Researcher: The target is a type II toxin-antitoxin system MqsR family toxin from Leptospira.

Target sequence: MAPTYSLEKIKKLIRENKCGMTVSATKDAFEYFTLNQDEAIEEVLDLKKENFKKTMPSKQVVGLFQDVYKKSISGKDAYIKLQISKKGDAVIISFHDYT

Starting binder: MLKSIEERAAEGGEDYQTLLRLFDEFDRIRAAIKRAGPEGSAPLRIRLAEVRRVMKPYFSRVAPDDDDQ

Backbone model:
């Protein structure tokens, strides 16, 4: 299945500084992977199409979908969930341990 | 609407403001470790672990439930 959002569009929004992380993603990126927010965003910029795993519906906003990526960081697999908000910003929704 | 730690701190959230300061301290210590190299960094690594330990209760209070799983 293809992702809901073009990864290139996500990366374009990040480069335009139209990107944010949820509080839980910020916590998890730090606690599981020892990444600050800038470093977590850099990991998203390094994602490839092959890292895509699945799409799932948002629990917060009916009709929105979120794309899940899997990527190894420092020997541990990361669960990275991405969305484009209604305002058009890239949002890192999740950044926790995949295992 | 999903809000960042920066947005919540700007709204006056004291725990969020404290987390931003602790992130800054963590980053400063990591930079100092990098400059010191492996032989000079042991005390800095101890300080780094302490900052991480101090951050845990603040994260527990501000990020209770993650239903984006």
């Amino acid at each position: 299945m293809a992702p809901t959002y073009s990864l290139e569009k996500i990366k374009k929004l990040i480069r335009e500084n139209k990107c944010g992380m949820t509080v839980s993603a910020t916590k998890d990126a730090f606690e599981y992977f020892t990444l600050n927010q800038d470093e977590a965003i850099e990991e998203v910029l390094d994602l490839k199409k092959e890292n895509f795993k699945k799409t799932m519906p948002s629990k917060q906003v009916v009709g929105l979908f979120q794309d899940v990526y899997k990527k190894s960081i420092s020997g541990k697999d990361a669960y990275i969930k991405l969305q484009i908000s209604k305002k058009g910003d890239a949002v890192i929704i999740s950044f926790h341990d995949y295992t | 609407m999903l809000k960042s730690i920066e947005e919540r701190a700007a709204e006056g959230g004291e725990d969020y403001q404290t987390l931003l300061r602790l992130f800054d301290e963590f980053d400063r210590i990591r930079a100092a470790i990098k400059r010191a190299g492996p032989e000079g960094s042991a005390p800095l690594r101890i300080r780094l672990a302490e900052v991480r330990r101090v951050m845990k209760p603040y994260f527990s209070r501000v990020a209770p439930d993650d239903d984006d799983q």

Modeller: All structures and binding effects here are predicted by computation rather than measured.

Researcher: What do the binder changes Ser4Thr and Phe59Leu do?

Modeller: Ser4, in the opening loop, grazes target Met21 and Val23, while Phe59, in helix 3, rests against target Lys27 and Phe30. Predicted binding is about the same, so the starting design remains the current lead. Leu59 keeps both partners and adds target Glu31, which suggests that this site can do without an aromatic ring.

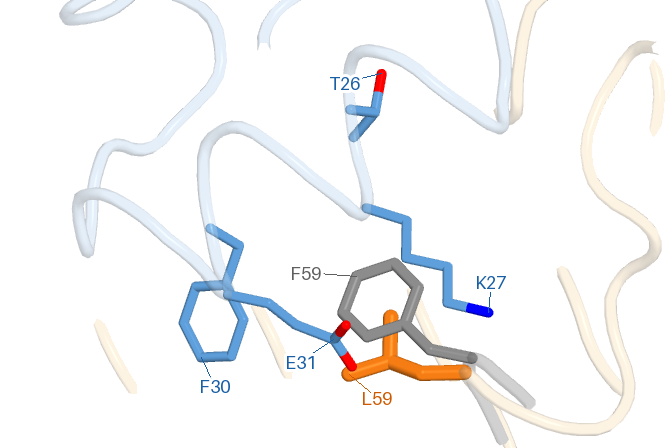
Phe59Leu, with the old side chain in gray, the new one in orange, and target Thr26, Lys27, Phe30 and Glu31 in blue. In every panel, a dashed line is a polar contact in that particular model; the text counts only contacts that most of the models share.

Researcher: What about Leu2Glu with Phe59Met?

Modeller: Leu2, in the opening loop, lies against target Thr22, and Phe59 against target Lys27 and Phe30. This mutant is predicted to weaken binding greatly. No reliable bound arrangement emerges. Putting a charge at a nonpolar contact may be costly, but either change could be responsible.

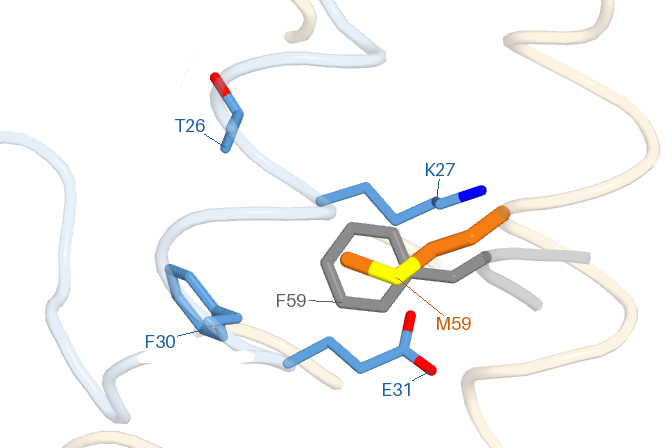
Phe59Met beside target Thr26, Lys27, Phe30 and Glu31.

Researcher: And Arg52Tyr with Asp66Tyr?

Modeller: Arg52, in helix 3, leans on target Phe30 and hydrogen-bonds to its backbone and to target Thr34. Asp66, in the binder's tail, has no regular partner. Predicted binding falls sharply. The binder's placement becomes uncertain, plausibly because tyrosine cannot reproduce the hydrogen bonds of arginine's branched tip.

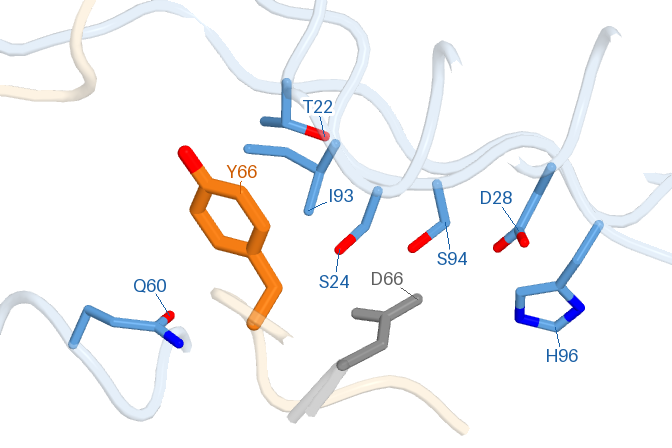
Asp66Tyr with target residues including Ser24, Asp28, Ile93 and His96.

Researcher: Suppose the changes are Arg52Lys and Phe59Leu.

Modeller: Both old residues touch target Phe30, with Arg52 also bonding to its backbone and to target Thr34. The pair is predicted to weaken binding severely. Lys52 still touches target Phe30 but makes neither hydrogen bond, and binder Tyr16 leaves target Val23. Since Leu59 is tolerated alongside Thr4, lysine is the likelier cause: positive charge alone seems insufficient.

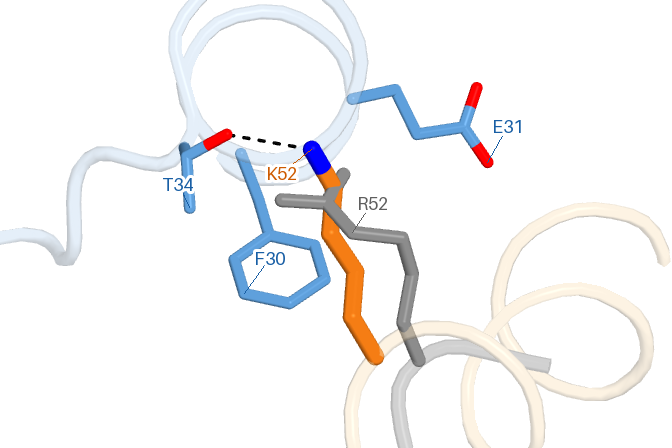
Arg52Lys beside target Phe30, Glu31 and Thr34.

Researcher: How do Lys3Leu and Ala63His fare?

Modeller: Lys3, in the opening loop, brushes target Val23, and Ala63, just past helix 3, sits against target Lys27. The prediction is essentially unchanged, and neither change is kept. Leu3 remains peripheral and His63 has no lasting contact. Binder Tyr16 and Val62 also leave target Val23, so the contacts don't explain the even result.

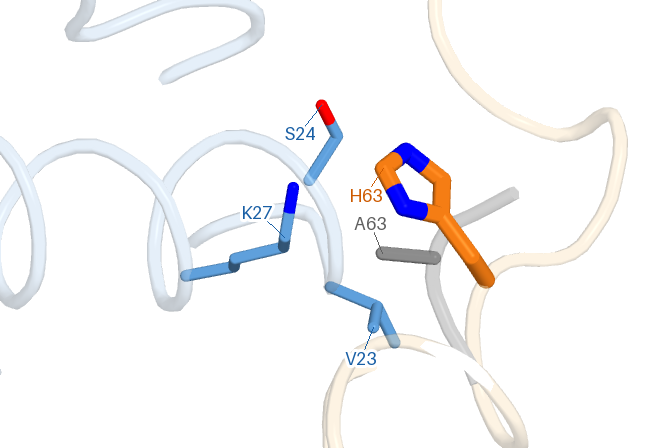
Ala63His near target Val23, Ser24 and Lys27.

Researcher: What happens with Phe59Tyr and Gln69Asn?

Modeller: Phe59 meets target Lys27 and Phe30, while the terminal Gln69 skims target Met56, Tyr79 and Lys81. Much weaker binding is predicted. There is no dependable complex to inspect, but tyrosine's hydroxyl might be hard to accommodate in a largely nonpolar contact.

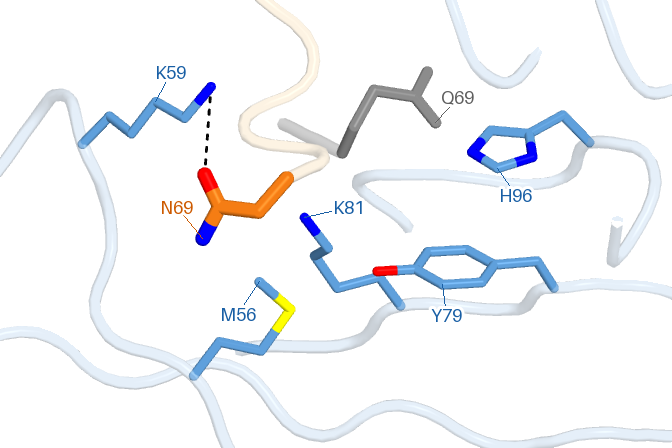
Gln69Asn with target residues including Met56, Tyr79 and Lys81.

Researcher: In helix 2, what about Phe26Leu with Asp27Asn?

Modeller: Phe26 covers target Phe30 and Thr34, and Asp27 hydrogen-bonds to target Asn36. Together the changes are predicted to weaken binding substantially. The binder finds no well-defined position. A smaller hydrophobic surface, the loss of a charged hydrogen-bond acceptor, or both could account for that.

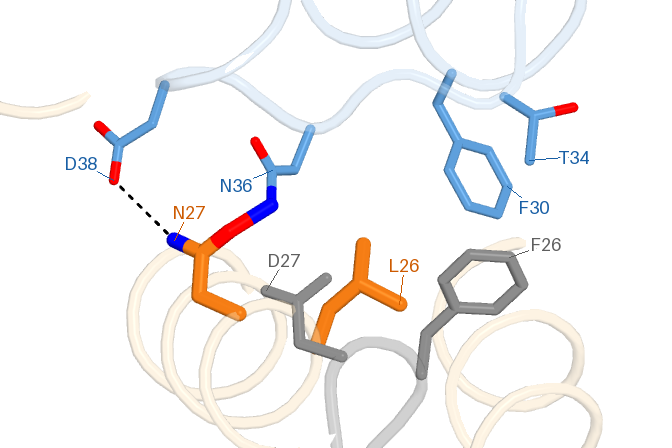
Phe26Leu and Asp27Asn with target Phe30, Thr34, Asn36 and Asp38.

Researcher: And Arg52Lys paired with Ala63Ser?

Modeller: Arg52 bonds to target Thr34 and the backbone of target Phe30, while Ala63 touches target Lys27. A large loss of binding is predicted. Lys52 keeps the Thr34 bond this time, and Ser63 only grazes target Val23. Both Lys52 mutants lack the bond to the target backbone, which suggests that it matters, although neither isolates the change.

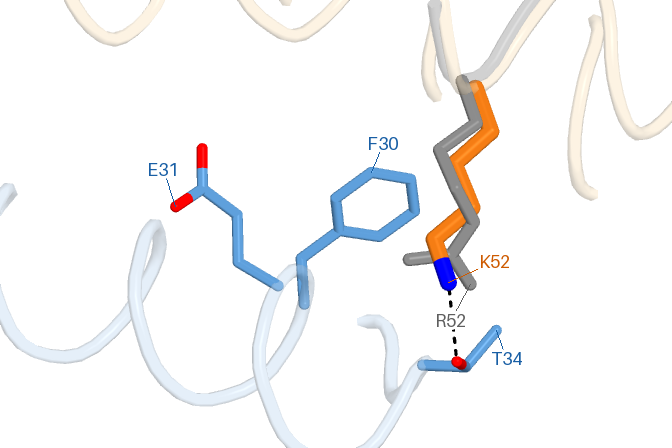
Arg52Lys with target Phe30, Glu31 and Thr34.

Researcher: What do Asp27Asn and Arg30Leu do together?

Modeller: From helix 2, Asp27 bonds to target Asn36 and Arg30 forms a salt bridge with target Glu39. Binding is predicted to be far weaker, and no trustworthy pose results. Leucine cannot form that bridge, but Asp27Asn appears in both poorly performing helix 2 mutants, so it may share the blame.

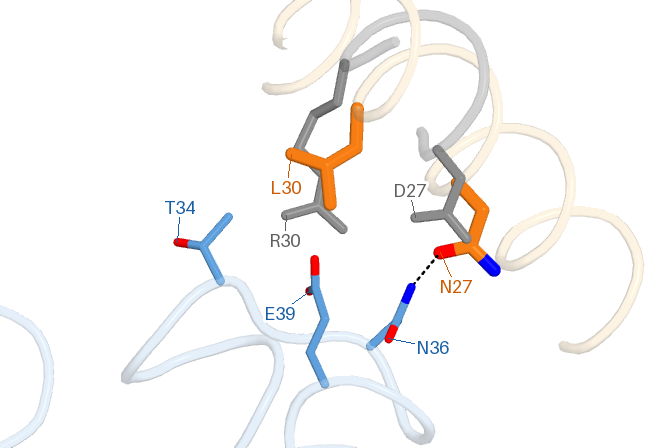
Arg30Leu and Asp27Asn near target Thr34, Asn36 and Glu39.

Researcher: How about Glu6Gln with Phe59Leu?

Modeller: Glu6, in helix 1, just reaches target Gln37, and Phe59 lies on target Lys27 and Phe30. This mutant is predicted to strengthen binding and becomes the current lead. Gln6 hydrogen-bonds to target Gln37, while Leu59 again adds target Glu31. A neutral amide can both donate and accept hydrogen bonds, which may suit its glutamine partner. Leu59 brings no gain alongside Thr4, hinting at Gln6 without proving its role.

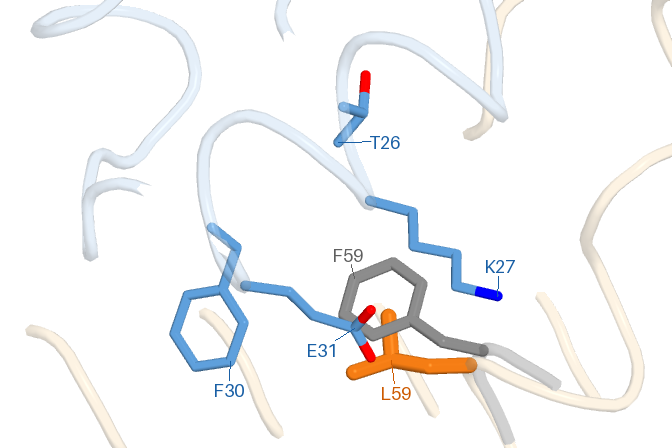
Phe59Leu among target Thr26, Lys27, Phe30 and Glu31.

Researcher: On that lead, what do Lys56Leu and Ala63Asp do?

Modeller: Lys56, in helix 3, has no consistent partner, and Ala63 now lightly touches target Val23 and Lys27. Predicted binding drops steeply. Neither new residue engages much, but binder Arg52 trades its hydrogen bonds to target Phe30 and Thr34 for the backbone of target Glu31. The harm may therefore be indirect, through a shifted interface.

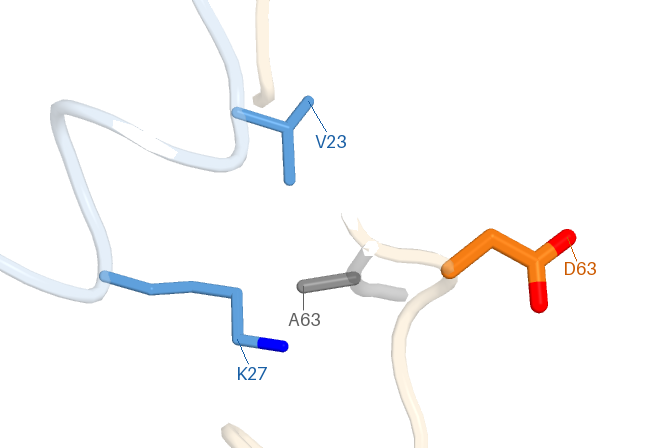
Ala63Asp beside target Val23 and Lys27.

Researcher: And Ser4Thr with Pro64Lys?

Modeller: Both sit in loops, with Ser4 brushing target Met21 and Val23, and Pro64 brushing target Ser24. Predicted binding holds level, and the current lead stays. Thr4 makes only glancing contacts and Lys64 no steady ones, consistent with positions at the edge of the interface.

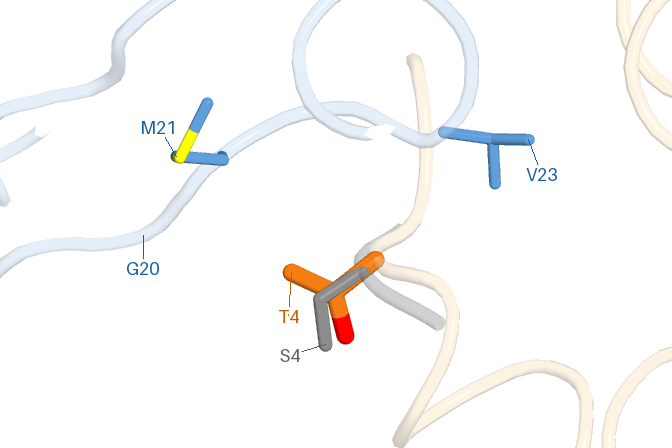
Ser4Thr near target Gly20, Met21 and Val23.

Researcher: In the tail, what about Pro64Thr and Asp67Trp?

Modeller: Pro64 skims target Ser24, and Asp67 skims target Lys59 and Gln60. These changes are predicted to weaken binding. Trp67 settles against target Thr22, while Thr64 has no stable partner. The contacts don't explain the loss, but they show that extra packing need not improve a design.

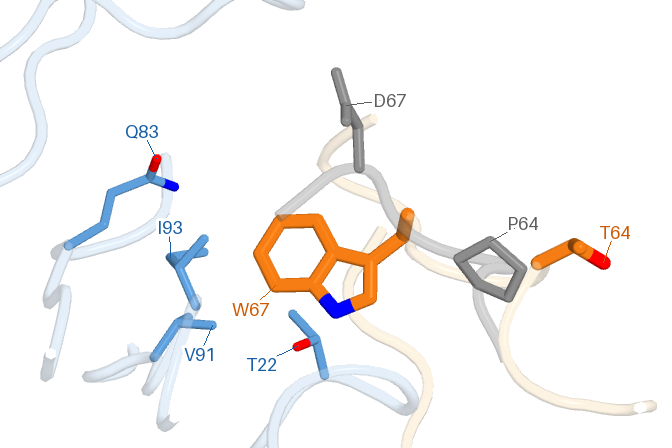
Asp67Trp and Pro64Thr with target Thr22, Gln83, Val91 and Ile93, the old binder overlaid on the new pose.

Researcher: What comes of Phe26Met with Leu59Trp?

Modeller: Phe26 contacts target Phe30 and Thr34, and Leu59 contacts target Lys27, Phe30 and Glu31. The mutant is predicted to weaken binding greatly. Met26 retains only target Phe30, Trp59 moves onto target Thr26 and Lys27, and binder Ile5 loses target Val23 and Thr26. The bulky indole may displace helix 1, though the lost ring at position 26 could also matter.

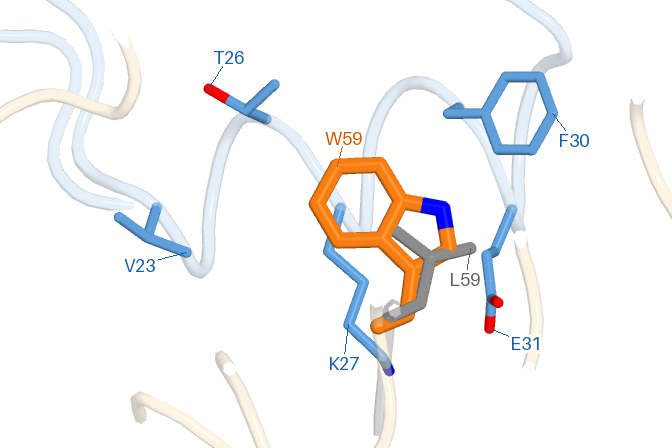
Leu59Trp among target Val23, Thr26, Lys27, Phe30 and Glu31.

Researcher: And Phe23Val with Asp68His?

Modeller: Binder Phe23, in helix 2, presses on target Thr26 and Phe30, while Asp68, in the tail, grazes target Ile93, Ser94 and His96. The prediction is for much weaker binding, with no convincing placement of the binder. Valine is probably too short to fill the ring's space, although the tail change cannot be excluded.

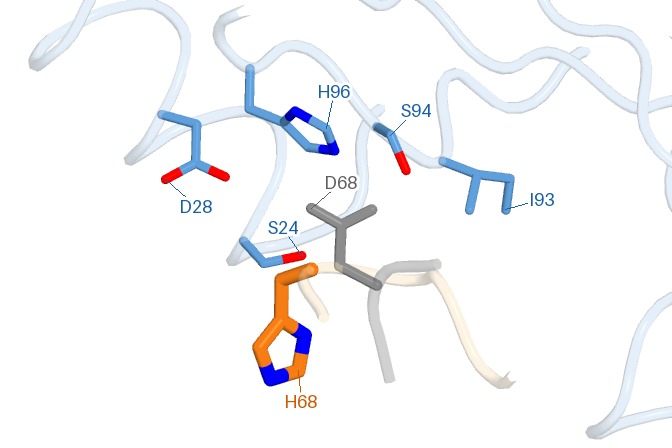
Asp68His with target residues including Ile93, Ser94 and His96.

Researcher: How do Met1Gln and Ser60Ala fare?

Modeller: The terminal Met1 lightly touches target Gln60, and Ser60, in helix 3, brushes target Lys27. Stronger binding is predicted, so both changes join the current lead. Gln1 rests against target Gln60, Ala60 remains peripheral, and binder Ala63 gains contact with target Ser24. Glutamine may suit its polar neighbour, and alanine may steady the helix, but their effects cannot be separated.

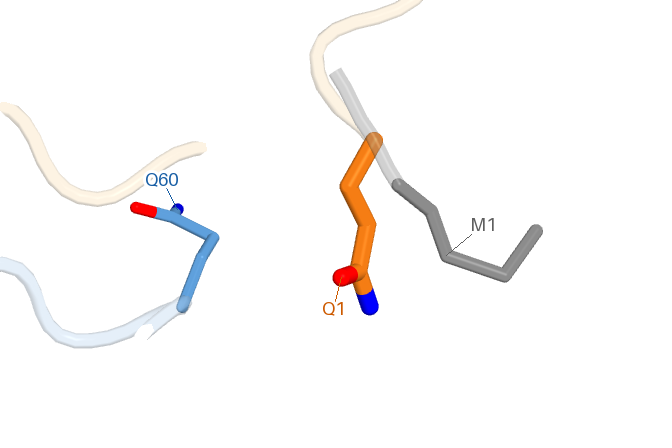
Met1Gln beside target Gln60.

Researcher: What about Arg8Tyr with Asp67Lys?

Modeller: Arg8, in helix 1, just reaches target Val23, and Asp67 skims target Lys59, Lys81 and Ser94. The pair is predicted to strengthen binding and is carried into the current lead. Tyr8 lies against target Val23, while Lys67 meets target His96 and forms a salt bridge with target Asp97. A ring covering a nonpolar side chain and a complementary charge in the tail could both contribute.

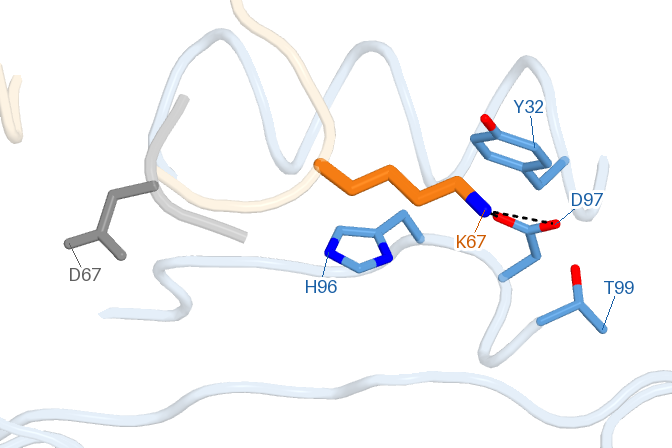
Asp67Lys with target Tyr32, His96, Asp97 and Thr99, the old binder overlaid on the new pose.

Researcher: Which design is best overall?

Modeller: The one carrying Met1Gln, Glu6Gln, Arg8Tyr, Phe59Leu, Ser60Ala and Asp67Lys. It is predicted to bind far more strongly than the start, with a confidently modelled interface.

Final binder: QLKSIQEYAAEGGEDYQTLLRLFDEFDRIRAAIKRAGPEGSAPLRIRLAEVRRVMKPYLARVAPDDKDQ

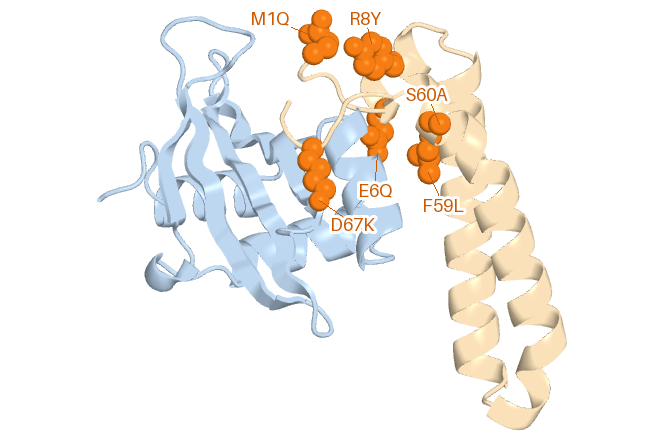
The final complex, with the target in pale blue, the binder in pale orange and the side chains that differ from the start as orange spheres.

Researcher: What does this target want from a binder?

Modeller: The predictions favor hydrophobic cover for target Phe30, supplied by binder Phe23, Phe26, Met55 and leucine or phenylalanine at 59. They also favor cover for target Val23, from binder Ile5, Tyr8, Tyr16, Val62 and Ala63.

Around those patches, they favor matched polar groups. Binder Arg52 bonds to target Thr34 and the Phe30 backbone, binder Asp27 to target Asn36, and binder Gln6 to target Gln37. Binder Arg30 and Lys67 pair with target Glu39 and Asp97, respectively.

They argue against replacing the binder's Arg52, giving up its rings at 23 and 26, neutralizing 27 and 30, or placing methionine, tyrosine or tryptophan at 59. Serine and aspartate at 63 also appear only in much poorer mutants. Because every mutant combines changes, each warning about a single position remains an inference.